The binder covers a surface of a DUF4440 domain-containing protein from Nostoc where several strands meet a short helix and its neighbouring loops. Aliphatic and aromatic side chains line this surface, with charged residues scattered among them.

Target sequence: MEITLIEQLEERLRQAMLKNDVSTLEELIANDLVFTTHTGELIDKQTDLEAHRSPIQKLVLLQAQQQRVQLYGNTAVVTVKMEVAGTLEGKAFAGIYRYTRVWASQPQENWQVVAGHVSEVL

Starting binder sequence: MTEKEFKEAMRLLKKLFRLIKRAKKRKEAAKVLRKIRKIVKNSKPGRKREIAEKILHKAEKDFFASYLPN

Folding the sequences together gives this model.
Amino acid sequence: MEITLIEQLEERLRQAMLKNDVSTLEELIANDLVFTTHTGELIDKQTDLEAHRSPIQKLVLLQAQQQRVQLYGNTAVVTVKMEVAGTLEGKAFAGIYRYTRVWASQPQENWQVVAGHVSEVL
Amino acid sequence: MTEKEFKEAMRLLKKLFRLIKRAKKRKEAAKVLRKIRKIVKNSKPGRKREIAEKILHKAEKDFFASYLPN
């Protein structure tokens, strides 16, 4: 049951990322999020959300593969490989990236992403 | 590409790499990117331009990926 819930939340997150649905991202991401970018920078929830408000980058493909969910009490660890394509300032780019995300069950709240990391698959 | 153009492109590329590591600097990074693209586009073909294009492509891919957190 909880694995299925995490899989549904991952799909909601994927759709929100693709569509720049900031309202859904605000719901799914914990206020104390720590995300490690592909360059090793640590960013917070507000900085993460601002990426989706910017017109500089637009995604056209965000396709999940090899998704795995592991539950540890009130936390879940997800790994997923994403095929990504989009534009940066009008120029097309594509790549394959692997995300690791930690979901936590919050008091009186649904599960939220509390930590994440993305790296390029070369 | 002239030596002057190459030196300016390399200076701006170093700045761009620094800026894309800081998510709060994305608007400034985009301005610097546009400057580099203009220098490269307006320069004559040759080895210096090829080098600048390779480094620019890597910076552009890193910048694109900086929008992928979640």
């Amino acid at each position: 049951m909880e694995i299925t819930l995490i899989e549904q939340l991952e799909e909601r997150l994927r759709q929100a990322m693709l569509k720049n649905d900031v309202s859904t991202l605000e719901e799914l991401i914990a206020n104390d999020l720590v995300f490690t970018t592909h360059t090793g920078e640590l960013i917070d929830k507000q900085t993460d959300l601002e990426a989706h408000r910017s017109p500089i980058q637009k995604l056209v493909l965000l396709q999940a593969q090899q998704q795995r969910v592991q539950l540890y009490g009130n936390t879940a660890v997800v790994t997923v490989k994403m095929e990504v394509a989009g534009t940066l300032e009008g120029k097309a780019f594509a790549g394959i990236y692997r995300y690791t995300r930690v979901w936590a069950s919050q008091p009186q709240e649904n599960w939220q992403v509390v930590a994440g990391h993305v790296s390029e698959v070369l | 590409m002239t030596e002057k153009e190459f030196k300016e492109a390399m200076r701006l590329l170093k700045k761009l790499f620094r800026l894309i590591k800081r998510a709060k600097k994305r608007k400034e990074a985009a301005k610097v990117l546009r400057k580099i693209r203009k220098i490269v586009k307006n320069s004559k073909p040759g080895r210096k331009r090829e080098i600048a294009e390779k480094i620019l492509h890597k910076a552009e891919k890193d910048f694109f990926a900086s929008y992928l957190p979640n």

The binder meets the target mainly through its third helix and C-terminal tail, while its second helix lies against the target's Leu88 and Glu89. All structures and binding outcomes here are predicted, not measured. Each round modifies the running best, initially the starting design, and a variant is carried forward only if it improves on it.

In the first round, the R34W and A65R variant is predicted to perform far worse against the target than the running best. Originally, Arg34 in the second helix forms a salt bridge with the target's Glu89, and Ala65 in the third rests against the target's His38 and Tyr97. The variant has no reliable bound pose. Lost charge pairing or crowding by the new arginine could be responsible, but the two cannot be separated.

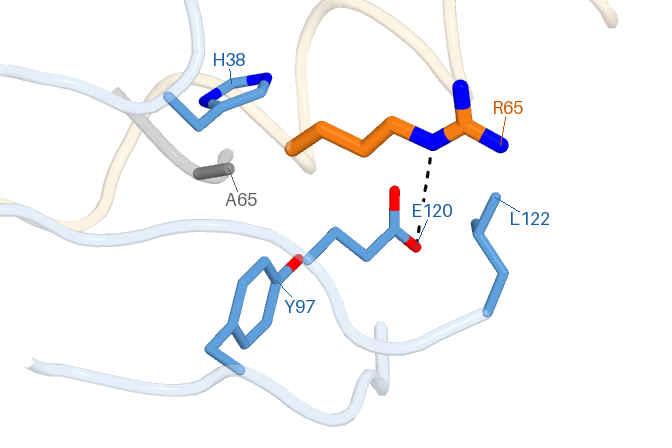
A65R beside target His38, Tyr97 and Glu120, with the old side chain gray, the new one orange and target residues blue. Only one of the repeated predictions is pictured each time, with dashes for its possible hydrogen bonds; the text goes by what most predictions agree on, which may be fewer bonds.

Together, R11K and P69S are a predicted winner for binding, and become the running best. Position 11, in the first helix, makes no lasting contact with either side chain. In the tail, Pro69 lies against the target's Phe35 and Ile43; serine keeps Phe35 and adds a hydrogen bond to the target's Asp48. That bond is a plausible explanation, although neither substitution is tested alone.

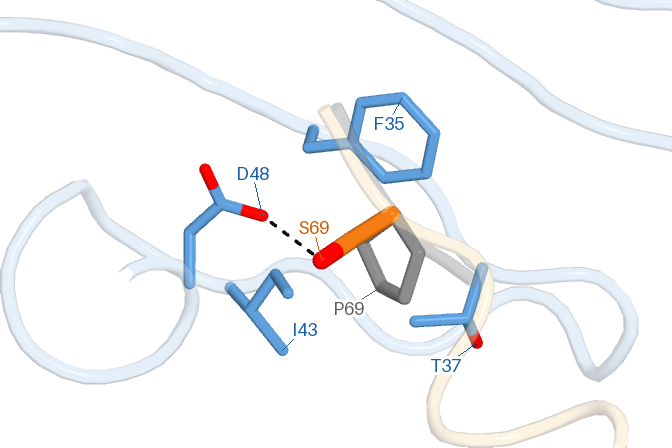
P69S with target Phe35, Ile43 and Asp48.

With S69N in place, predicted binding is weaker than for the running best. Asparagine touches the target's Phe35, Thr37 and Ile43 but gives up the hydrogen bond to Asp48. Like proline, it reaches Ile43 without bonding to Asp48, which suggests that a well-placed hydroxyl is worth more here than extra packing.

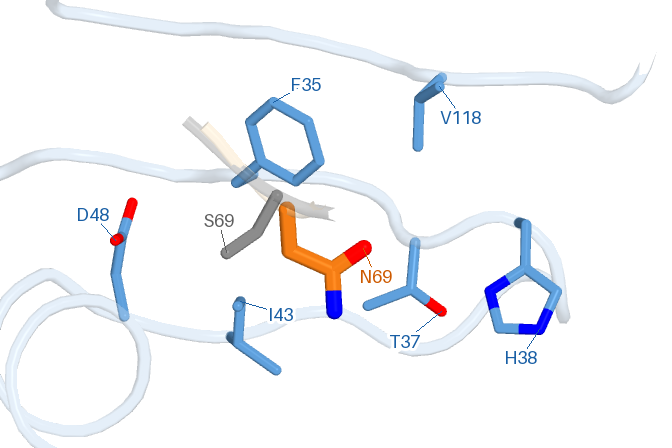
S69N with target Phe35, Thr37, Ile43 and Asp48.

With E60K, modelled binding comes out far weaker than for the running best. Glu60, in the third helix, pairs with the target's Lys91 and lies against its Phe93. The substitution would bring two positive charges together, which probably explains why no dependable pose emerges.

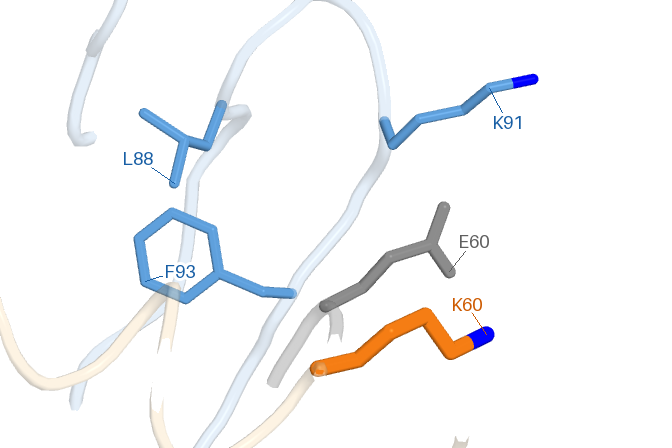
E60K with target Leu88, Lys91 and Phe93.

For variant K21R, predicted affinity is similar to that of the running best, which is retained. Both side chains only graze the target's Glu41 from the first helix, so exchanging one positive residue for another changes little.

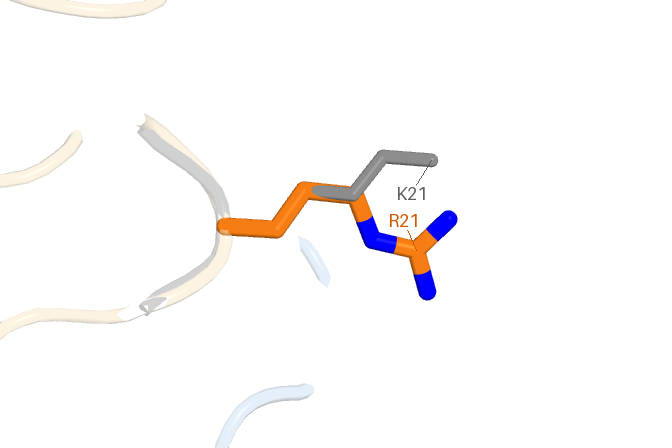
K21R, with no target residue near enough to be drawn.

Against the target, the F64L variant is predicted to perform far worse than the running best. From the third helix, Phe64 nestles among the target's Gln57, Leu59, Val84, Gly86, Thr87, Leu88 and Phe93, with a backbone hydrogen bond to Gln57. Leucine retains only Leu88 and Phe93. Although hydrophobic, it seems too small to fill a pocket that suits a broad aromatic ring.

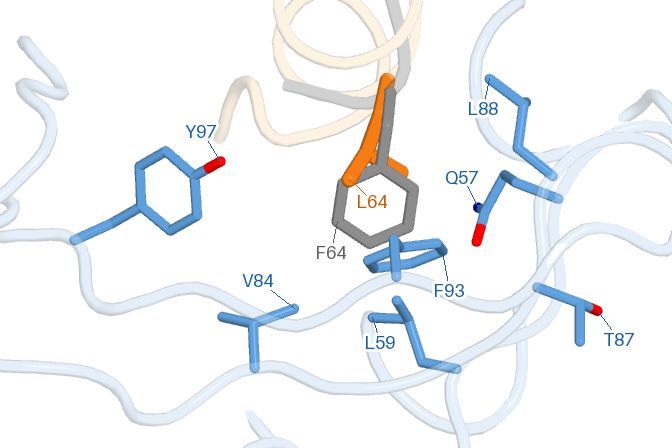
F64L with target Gln57, Leu59, Val84, Leu88 and Phe93.

The neighbouring substitution F63Y is a predicted loser for binding. Either ring contacts the target's Ile56 and Leu88, but with tyrosine the binder's Ala30 and Leu33 lose some of their packing on the target. The added hydroxyl may sit poorly in this nonpolar patch and disturb the second helix.

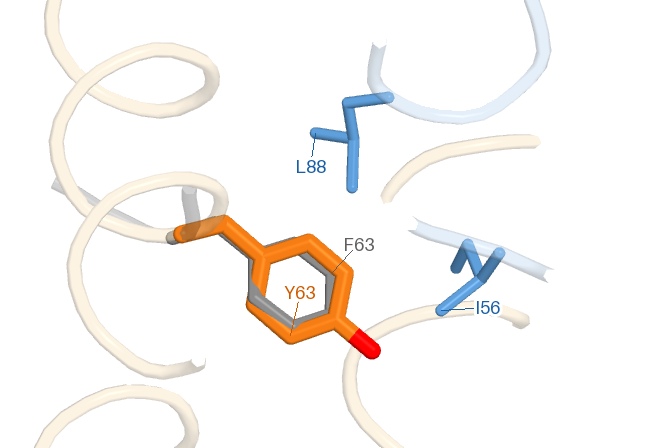
F63Y with target Ile56 and Leu88.

With E60W and A65Q in place, predicted binding is far weaker than for the running best. Tryptophan removes the charge that pairs with the target's Lys91, while glutamine puts a longer, polar side chain where alanine meets the target's His38 and Tyr97. No trustworthy pose results, and either change could be the cause.

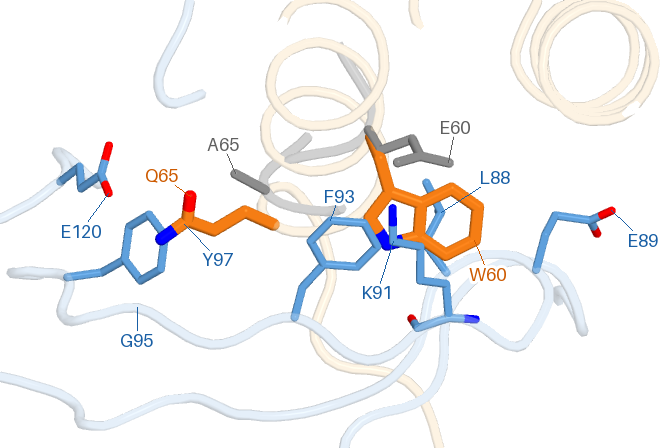
E60W and A65Q, overlaid on the earlier design's pose, with target Lys91, Phe93 and Tyr97.

With L68W, computed binding comes out far weaker than for the running best. Leu68, in the tail, fits against the target's Leu59, Val84 and Tyr97. Tryptophan keeps Leu59, reaches Gln57 and makes a backbone hydrogen bond to Tyr99, but leaves Val84 and Tyr97. The binder's Phe64 also loses packing against Gln57 and Leu59, suggesting that the bulky indole intrudes on its neighbour's pocket.

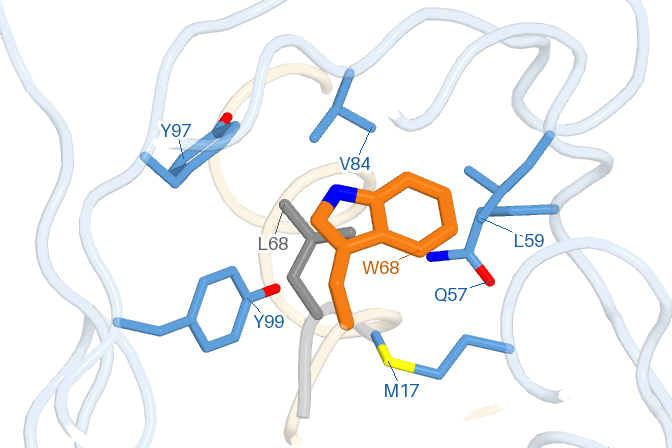
L68W with target Gln57, Leu59, Val84, Tyr97 and Tyr99.

For the variant combining D62H and L68W, predicted affinity is far lower than for the running best. In the third helix, histidine preserves Asp62's backbone hydrogen bond to the target's His38 and adds packing against His38 and Thr39. Trp68 again forfeits the target's Val84 and Tyr97. Since L68W alone is already very damaging, little can be concluded about D62H, except that it provides no rescue.

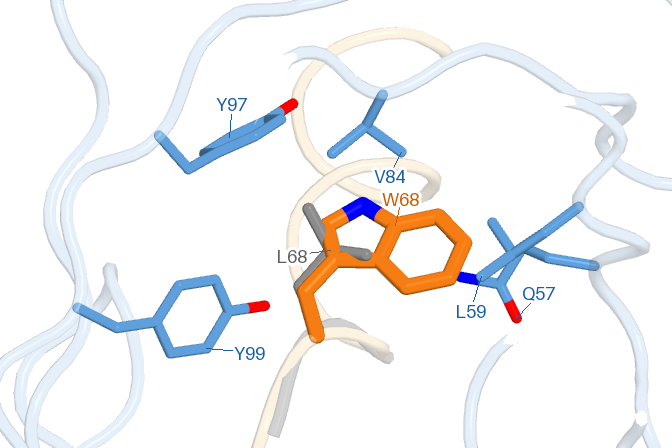
L68W in the double variant, with target Leu59, Val84 and Tyr97.

Against the target, the K61P variant is predicted to perform far worse than the running best. Lys61 lies on the target's Phe93 and forms a salt bridge with its Glu120; proline keeps only the Phe93 contact. Because proline lacks a backbone amide hydrogen, it may also distort the third helix, compounding the loss of charge.

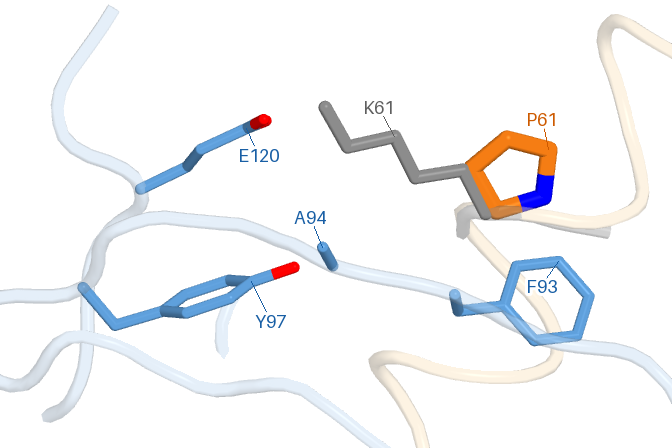
K61P with target Phe93, Tyr97 and Glu120.

Y67F is a predicted winner for binding and joins R11K and P69S in the running best. At the end of the third helix, both rings contact the target's Ala51, Ile56 and Gln57, so the contacts do not explain the gain. Removing a partly buried hydroxyl may lower the cost of shedding water.

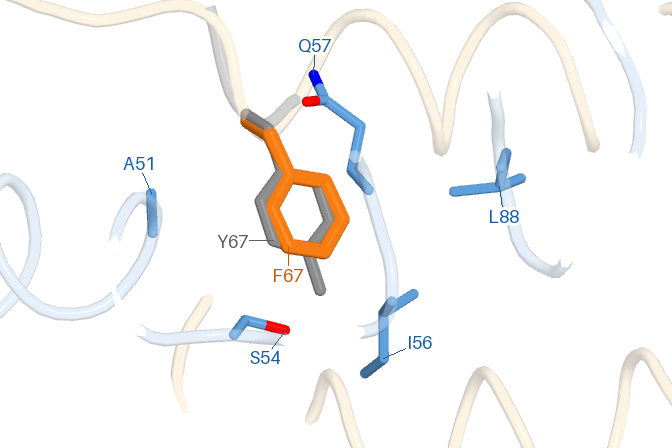
Y67F with target Ala51, Ile56 and Gln57.

With K21R in place on this new background, predicted binding is about the same as for the running best, and the substitution is set aside. Lysine brushes the target's Thr39 and Glu41, and arginine only Glu41, consistent with a peripheral position.

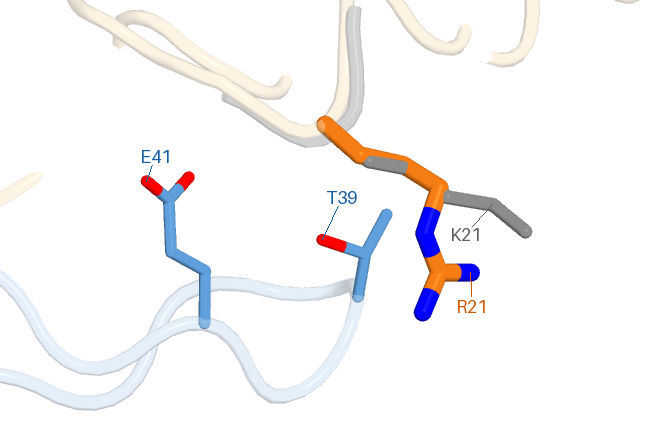
K21R with target Thr39 and Glu41.

With E60I, modelled binding comes out far weaker than for the running best. Isoleucine loses both the salt bridge to the target's Lys91 and the contact with Phe93, and merely skims Leu88. As even an uncharged replacement fares badly, repulsion is unlikely to be the whole story at this position: the glutamate itself appears to be needed.

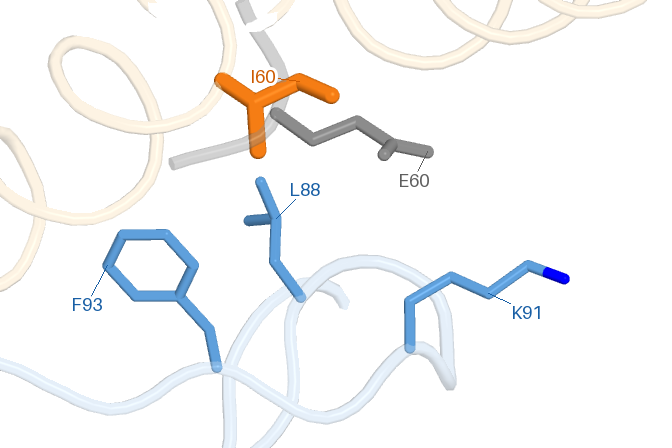
E60I with target Leu88, Lys91 and Phe93.

For the variant with A9V and A30V, predicted affinity is similar to that of the running best, so neither is kept. Position 9, in the first helix, has no persistent target contact before or after. In the second helix, Val30 meets the target's Ile56 and Glu89 just as alanine does, apparently tolerated without adding anything useful.

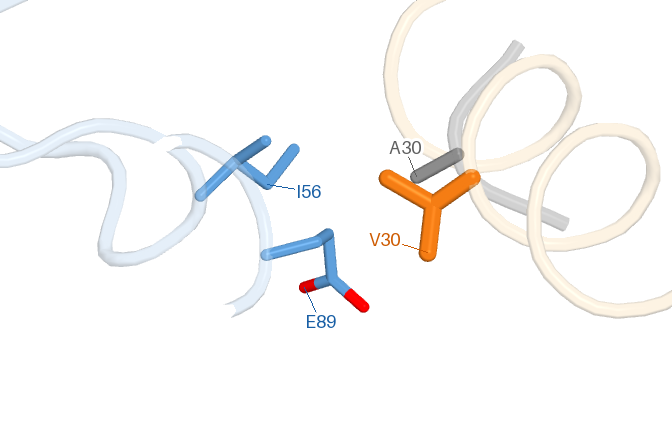
A30V with target Ile56 and Glu89.

Against the target, the N70Y variant is predicted to perform worse than the running best. The terminal Asn70 touches the target's Phe35 and makes a backbone hydrogen bond to its Asp48. Tyrosine instead contacts the target's Leu13, Leu25, Ile29, Leu33 and Asp48, with a backbone bond to Arg101. The wider packing brings no benefit, perhaps because seating the ring pulls the tail from its earlier contacts.

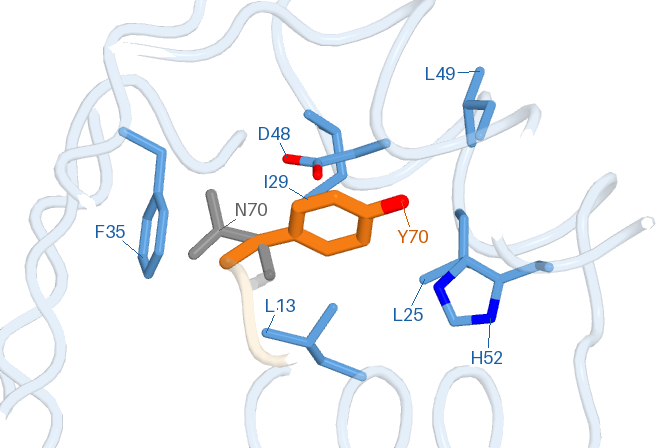
N70Y with target Leu13, Leu25, Ile29, Phe35 and Asp48.

S66L is a clear loser for predicted binding, falling far below the running best. Ser66, in the third helix, only just reaches the target's His38, whereas leucine presses against it. Meanwhile the binder's Phe64 loses packing on the target's Gln57, and its Phe67 on Ile56. The extra bulk may lever the helix out of position.

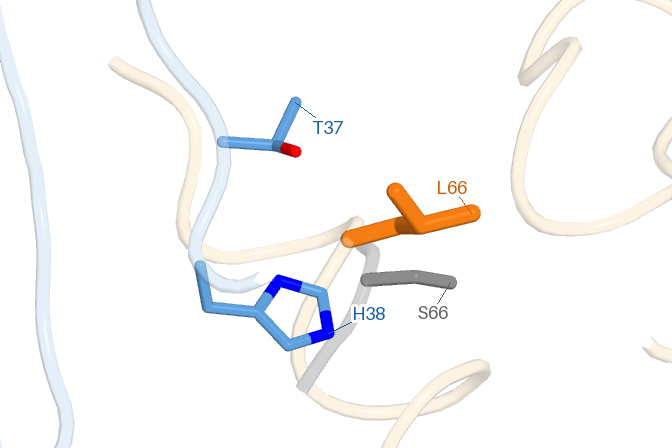
S66L with target Thr37 and His38.

The best design overall carries R11K, P69S and Y67F. It is predicted to bind far better than the starting design, and its interface is modelled with confidence.

Final binder sequence: MTEKEFKEAMKLLKKLFRLIKRAKKRKEAAKVLRKIRKIVKNSKPGRKREIAEKILHKAEKDFFASFLSN

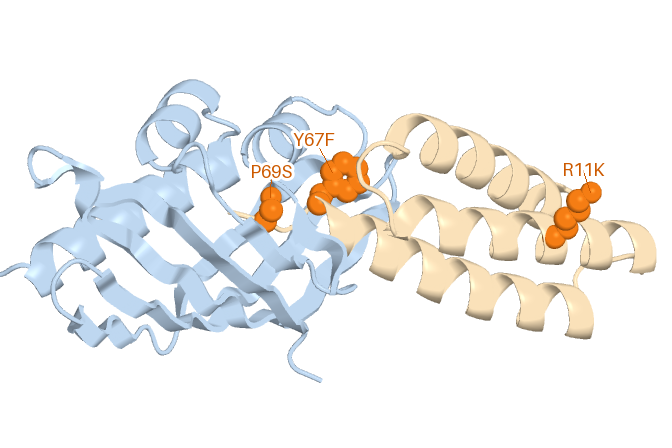
The final complex, with the target pale blue, the binder pale orange and side chains that differ from the start as orange spheres.

The predictions favor a closely fitted hydrophobic centre on the binder. Phe64 fills the pocket bounded by the target's Leu59, Val84, Leu88 and Phe93, and Leu68 sits beside it against Val84 and Tyr97. At binder positions 63 and 67, both next to the target's Ile56, phenylalanine is preferred to tyrosine. Around this centre, the models favor complementary charges, with Glu60 facing the target's Lys91 and Lys61 facing its Glu120, and a small hydrogen-bond donor, Ser69, reaching its Asp48.

The predictions argue against shrinking Phe64, replacing Glu60, introducing proline at 61, or adding bulk at 66, 68 or 70, even where new contacts appear. Keeping the binder's Arg34 and Ala65 is prudent, though they are altered only in pairs of substitutions, while positions 9, 21 and 30 appear to tolerate conservative changes.